The target, putative transient receptor potential channel 2 isoform 3 from Plagiorchiida: MDPATQDDEDTKPTASESSLSVPATNGKKSQVTGPEELPSMFENTHFFIHKKAIPSDEERIIQRLIVAFSGTLHQYMSSDVQFVVTRSVWNEEFDTALADNANLIFVRPDWILACDEQARRVPFQKYLVVG

The starting design, a 67-residue minibinder with three helices: QSRKEILRELAAIMKRLEEIEKKGGLTKAVARAYFMAYKMYKAVEKGNYSDDEEYLRYLKYLLAKLQ

Computed backbone of the complex, before any changes:
Amino acid sequence: MDPATQDDEDTKPTASESSLSVPATNGKKSQVTGPEELPSMFENTHFFIHKKAIPSDEERIIQRLIVAFSGTLHQYMSSDVQFVVTRSVWNEEFDTALADNANLIFVRPDWILACDEQARRVPFQKYLVVG
Amino acid sequence: QSRKEILRELAAIMKRLEEIEKKGGLTKAVARAYFMAYKMYKAVEKGNYSDDEEYLRYLKYLLAKLQ
Repeated sequence: MDPATQDDEDTKPTASESSLSVPATNGKKSQVTGPEELPSMFENTHFFIHKKAIPSDEERIIQRLIVAFSGTLHQYMSSDVQFVVTRSVWNEEFDTALADNANLIFVRPDWILACDEQARRVPFQKYLVVG
Repeated sequence: QSRKEILRELAAIMKRLEEIEKKGGLTKAVARAYFMAYKMYKAVEKGNYSDDEEYLRYLKYLLAKLQ
């Protein structure tokens, strides 16, 4: 359904519901021949996944979501990281990371899942992990 | 195609994409194809998807390009 019309498009990058958008144009029904396009909602956004306490199947889902939405997934913590995805409660490791990179934002995986569910980048503040 | 058959085919597509990821790493194309298949799987499982054959055909095309 995404009206596909224009991708990269401003129209709504919605992506999710029952798609029948349907039919029917005559030309090439491009909105019908492809599924809804996934948004690039994490373009230019840099993530590190703090794997402790994240089940491995969830970790894989979060990795794939980040990459599918054009995010950059870092294998190691670095000064380029903006978001740390974690299910741990606040701890000294996070204090140390902030001392090294004051721009870090710690969020639960639920933020990324909510962005996927709503097909847009929702505010992360409800999902913050705080000390 | 029955709903069961569609779910089985989507599961096979996702499994194959996981194999491609293991061999060649997680690329954007693989990740996007995976989540397109996953979202269709969830929609079909709930009975919410109405145009399953064209979408499935497109996913098979994407998979073929990645293999």

The site centred on a target helix carrying Arg64, Leu65, Val67 and Ala68, covered by binder Leu26, Ala31, Tyr34 and Phe35. Binder Met36, Tyr55 and Tyr58 gathered around target Pro35. Salt bridges joined binder Glu21 to target Arg64, and binder Lys39 to target Asp116.

All structures and outcomes here were computed, not measured. Each variant was made from, and compared with, the best design so far, called the reference.

## Variant 1: K39Y, L62M

K39Y with L62M left the design a weaker predicted binder. On binder helix 2, Tyr39 replaced lysine's salt bridge to target Asp116 with a hydrogen bond and gave up contact with target Leu38. On binder helix 3, Met62 reached target Pro35. The pose also moved, so neither edit could be blamed alone.

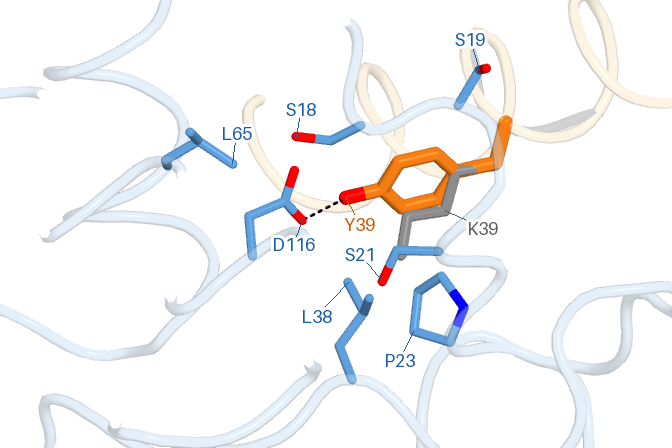
K39Y near target Leu38 and Asp116, with the old binder laid onto the new pose (old side chain gray, new orange, target residues blue). Dashes in these pictures mark polar contacts in a single prediction; a bond that most other predictions lack is treated as absent in the text.

## Variant 2: E21Y, R32A

The sequence containing E21Y and R32A was predicted to bind far more loosely, and had no reliable pose. Tyrosine lacks the charge that paired Glu21, on binder helix 1, with target Arg64. Alanine's side chain cannot make the hydrogen bonds that binder Arg32 gave the backbone of target Leu38 and Ala68. Either loss may have mattered.

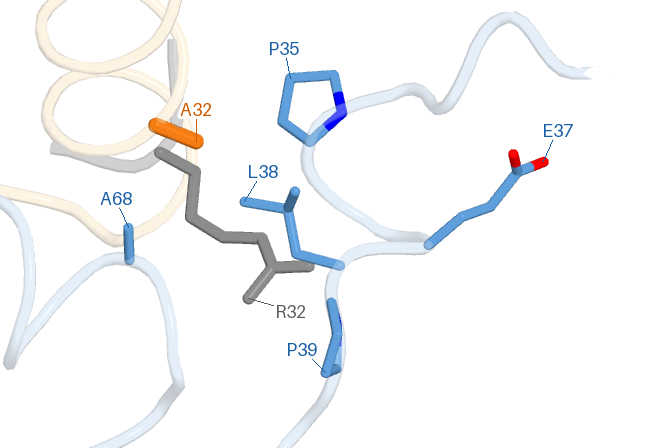
R32A beside target Pro35, Leu38 and Ala68.

## Variant 3: E18Q, K39T, Y55L

After E18Q, K39T and Y55L, the binder's computed hold was much looser than the reference's, and its placement uncertain. Binder Glu18 had only grazed target Arg64. Likelier causes were binder Thr39, probably too short to reach target Asp116, and removal of the binder's Tyr55 ring from target Pro35.

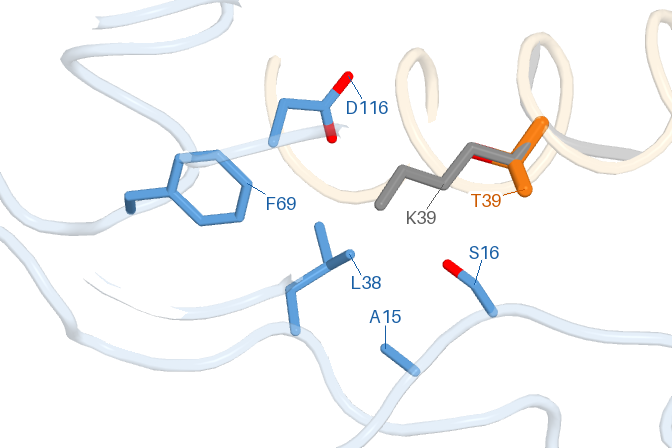
K39T near target Leu38 and Asp116, with the variant laid onto the earlier pose.

## Variant 4: K28R, N48D

The predicted binding outlook for K28R with N48D was strongly negative. Binder Lys28 had hydrogen-bonded to target Ser70, while loop residue Asn48 of the binder had no steady partner. Arginine keeps the charge, though its broader tip may have fitted poorly. With no dependable pose, the cause stayed unclear.

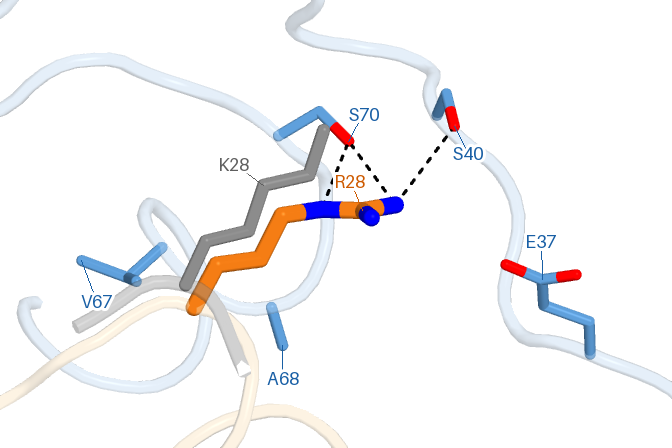
K28R beside target Val67, Ala68 and Ser70.

## Variant 5: K39M, D51Q

K39M and D51Q made the design a far weaker binder in prediction, with no trustworthy arrangement on the target. Binder Asp51 had made no lasting contact, which pointed to position 39. Methionine approaches lysine's length but offers target Asp116 neither a charge nor a hydrogen-bond donor.

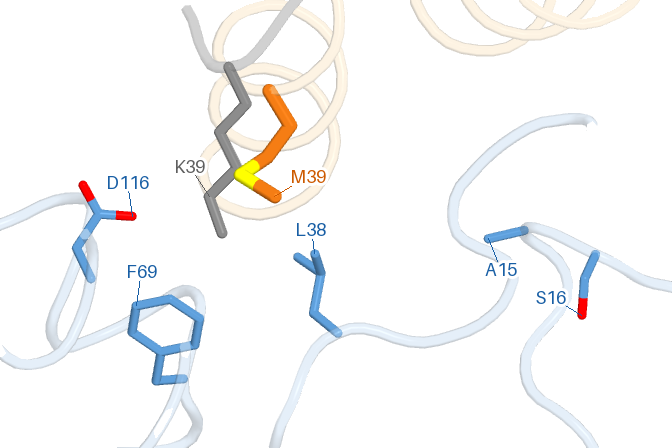
K39M near target Leu38, Phe69 and Asp116.

## Variant 6: K39R, D51G

The sequence containing K39R and D51G bound more loosely in the model. Binder Arg39 kept the salt bridge to target Asp116 and added a hydrogen bond to its backbone, but binder Phe35 slid from target Arg64 towards that aspartate. This shift, or a flexible glycine in binder helix 3, may have outweighed the added bond.

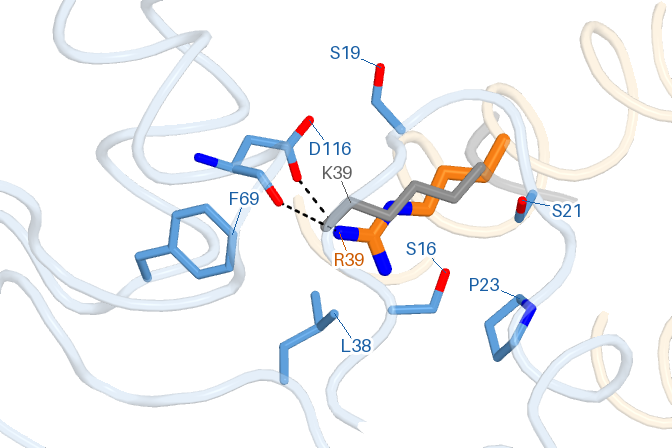
K39R with target Leu38, Phe69 and Asp116.

## Variant 7: F35L, K46S

After F35L and K46S, the binder was predicted to hold on more tightly than the reference. Binder Phe35 had rested against target Arg64 and Leu65, whereas Leu35 settled against target Leu38 and Leu65. A smaller aliphatic side chain plausibly suited these hydrophobic neighbours. Binder position 46 made no steady contact either way, though its effect was not isolated. Both edits were carried forward.

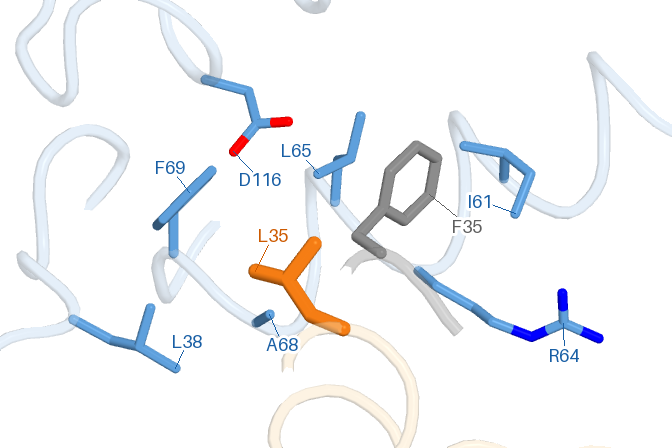
F35L among target Leu38, Arg64, Leu65 and Ala68.

## Variant 8: R32Q, K39Y

The computed outlook for R32Q with K39Y was positive. In the reference, binder Arg32 simply lay against target Leu38 and Ala68. Gln32 kept those contacts and hydrogen-bonded to the backbone of target Pro35 and Ala68, a natural role for an amide. Binder Tyr39 again traded the salt bridge with target Asp116 for a hydrogen bond. Both edits were kept. K39Y had also appeared in the weaker variant 1, so the accompanying sequence evidently mattered.

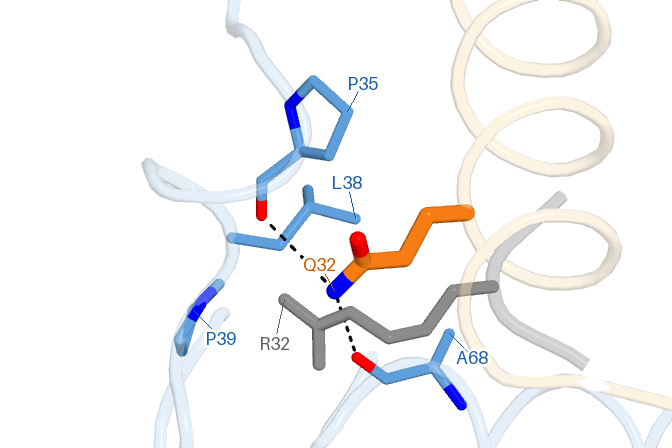
R32Q beside target Pro35, Leu38 and Ala68.

## Variant 9: S50I, L62M

S50I and L62M left the design about as good a predicted binder. On binder helix 3, position 50 had no steady partner before or after, and Met62 only brushed target Pro35. The new side chains apparently buried little against the target, and neither was kept.

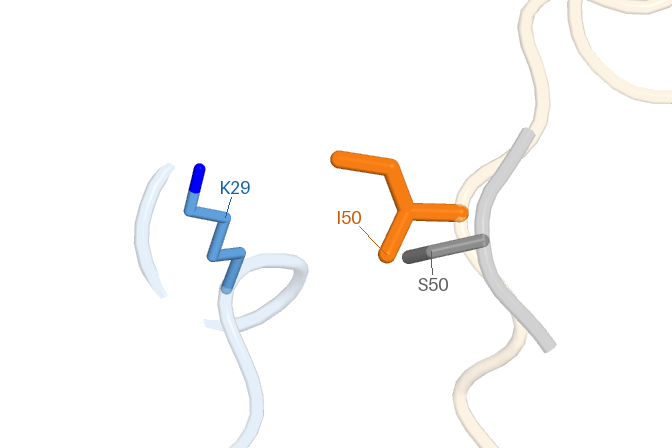
S50I near target Lys29, with the old binder laid onto the new pose.

## Variant 10: E21D, K28Y

The sequence containing E21D and K28Y was computed to bind far more loosely. Binder Asp21, one carbon shorter than glutamate, lost the salt bridge to target Arg64. Binder Tyr28 gave up the hydrogen bond to target Ser70 and leaned on target Ala68, from which binder Gln32 came away. The new packing apparently could not offset these polar losses.

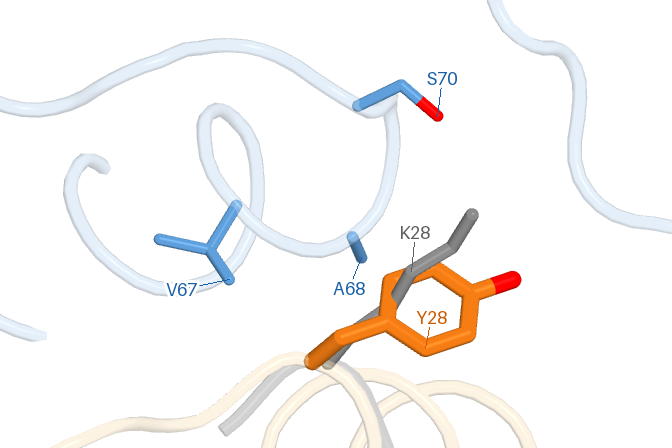
K28Y beside target Val67, Ala68 and Ser70.

## Variant 11: E18K, A31E, Q32E

After E18K, A31E and Q32E, the predicted hold was far looser than the reference's, and no convincing pose emerged. Binder Ala31 had nestled against target Arg64, Val67 and Ala68, where a large, charged glutamate probably could not fit. Binder Glu32 lacked glutamine's donor for the target backbone, and binder Lys18 may have repelled target Arg64.

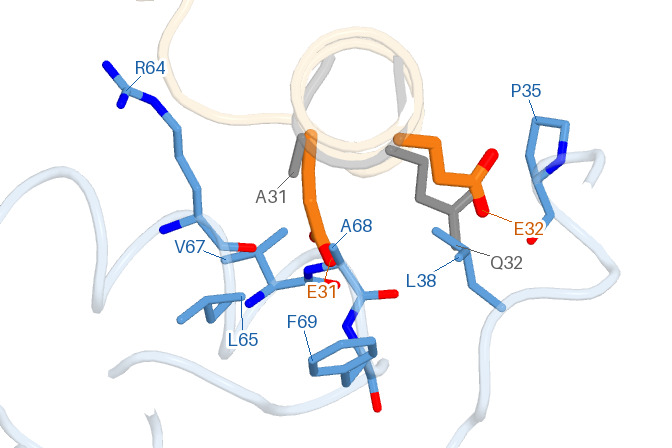
Q32E and A31E near target Pro35, Arg64, Val67 and Ala68, with the variant laid onto the earlier pose.

## Variant 12: Y39K, D52A, Y58F

The modelled outlook for Y39K, D52A and Y58F was roughly neutral. Binder Lys39 restored the salt bridge to target Asp116, binder Phe58 spread across target Val32, Gly34 and Pro35, and binder Ala52 shed only marginal contacts. However, binder Glu21 and Gln32 lost their respective bonds to target Arg64 and Ala68. Gains and losses may have cancelled, and the reference stood.

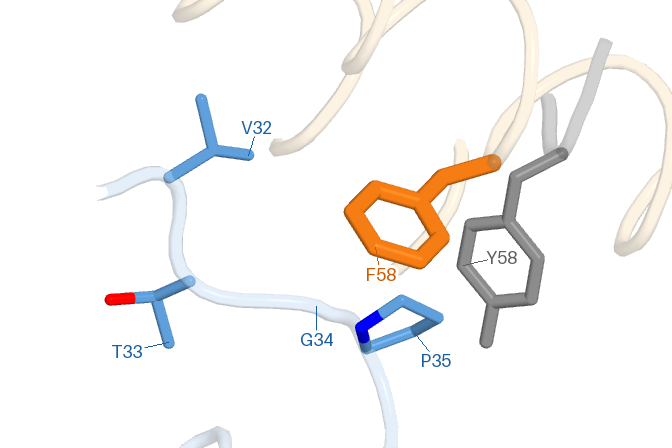
Y58F near target Val32, Gly34 and Pro35, with the old binder laid onto the new pose.

## Variant 13: E21G, L35F, E54A

E21G, L35F and E54A left a much weaker predicted binder that could not be placed reliably. Binder Gly21 removed the charge facing target Arg64 and may have loosened helix 1. Binder Phe35 returned a bulky ring where leucine had met target Leu65 and Ala68. Binder Glu54 had scarcely touched target Asn26, making it the least obvious contributor.

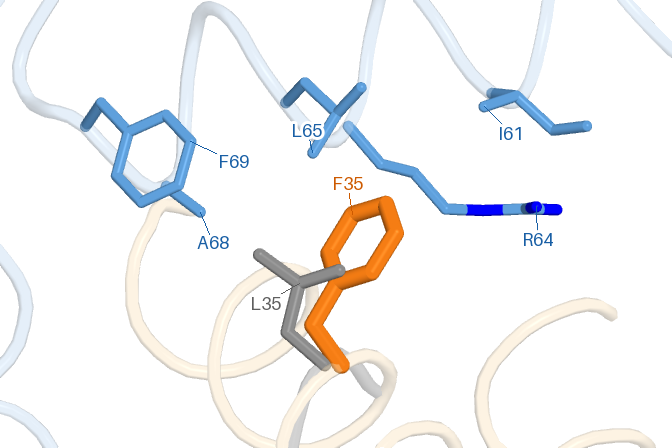
L35F near target Leu65, Ala68 and Phe69, with the variant laid onto the earlier pose.

## Variant 14: Y38S, D51A, L62M

The sequence containing Y38S, D51A and L62M was predicted to bind more tightly. The pose shifted, but none of these binder positions, on helices 2 and 3, touched the target steadily before or after. Contacts therefore did not explain the gain. All three edits entered the reference.

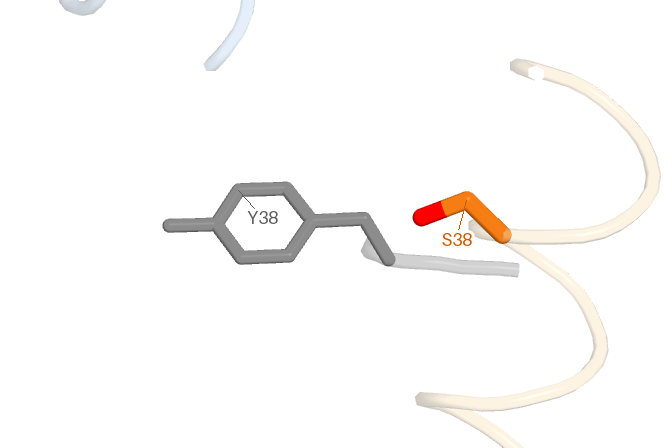
Y38S, with no target residue close enough to draw.

## Variant 15: A31V, Y34D

After A31V and Y34D, the binder's modelled hold was far looser than the reference's, with no credible pose. Valine's branches may have crowded target Arg64, Val67 and Ala68. Binder Asp34 offered target Arg64 an opposite charge, but removed the ring that had lain against it.

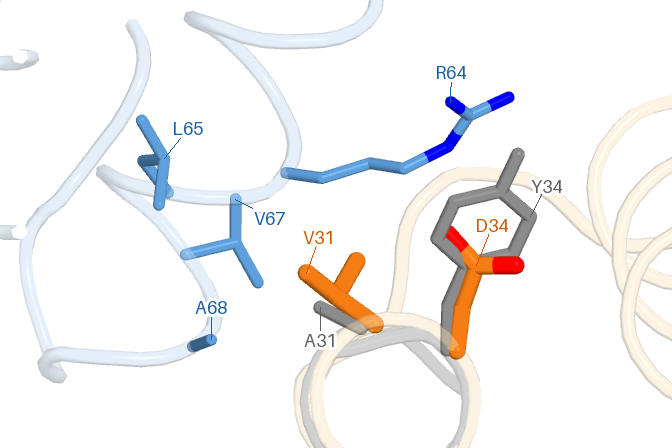
A31V and Y34D near target Arg64, Val67 and Ala68, with the variant laid onto the earlier pose.

## Variant 16: K4E, D52A

The predicted outlook for K4E with D52A was positive. Neither new side chain, on binder helices 1 and 3, contacted the target steadily, so the effect was probably indirect. As the pose moved, binder Lys42 formed a salt bridge with target Asp116, binder Asn48 hydrogen-bonded to target Gln31, and binder Met36 met target Gly34. Binder Glu21 lost its bridge to target Arg64, and binder Leu35 left target Leu65. Both edits were kept.

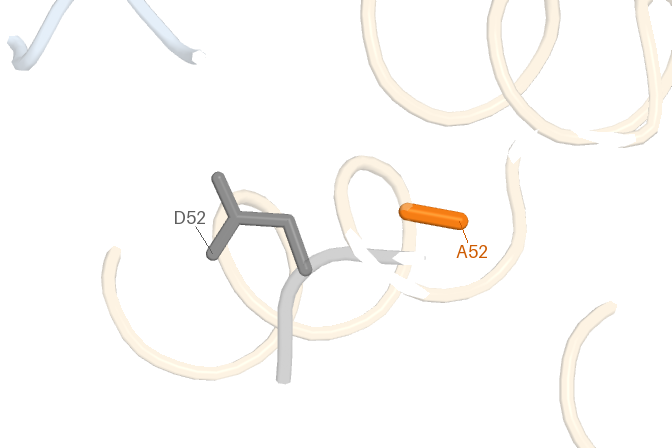
D52A, with the old binder laid onto the new pose and no target residue near enough to show.

## The final design

Variant 16 was the best overall, with a confidently modelled interface and far better predicted binding than the start. It carried K4E, R32Q, F35L, Y38S, K39Y, K46S, D51A, D52A and L62M.

Its sequence: QSREEILRELAAIMKRLEEIEKKGGLTKAVAQAYLMASYMYKAVESGNYSAAEEYLRYLKYMLAKLQ

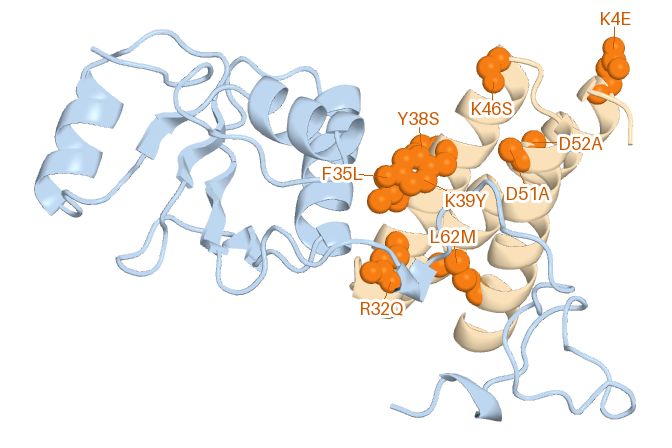
The final complex, with the target pale blue, the binder pale orange and side chains that differ from the start as orange spheres.

## What the predictions favored

Edits always came in groups, so these preferences are inferences. At the centre, the predictions favored compact hydrophobic packing: binder Leu26 and a small Ala31 against target Arg64 and Val67, binder Tyr34 along that arginine, and binder Leu35 against target Leu38, Ala68 and Phe69. Alongside, binder Met36, Tyr55, Tyr58 and Met62 covered the target stretch from Val32 to Pro35.

Around this core, they favored polar side chains with suitable reach: binder Lys28 for target Ser70, binder Gln32 for the backbone of target Ala68, and binder Glu21 for a target arginine, finally Arg60. Target Asp116 accepted tyrosine or lysine at binder position 39, joined in the end by binder Lys42.

The changes to avoid were those that accompanied large predicted losses, chiefly enlarging binder Ala31, replacing its Glu21, Lys28 or Tyr34, removing the hydrogen-bond donor at position 32, or putting a short or nonpolar side chain at position 39.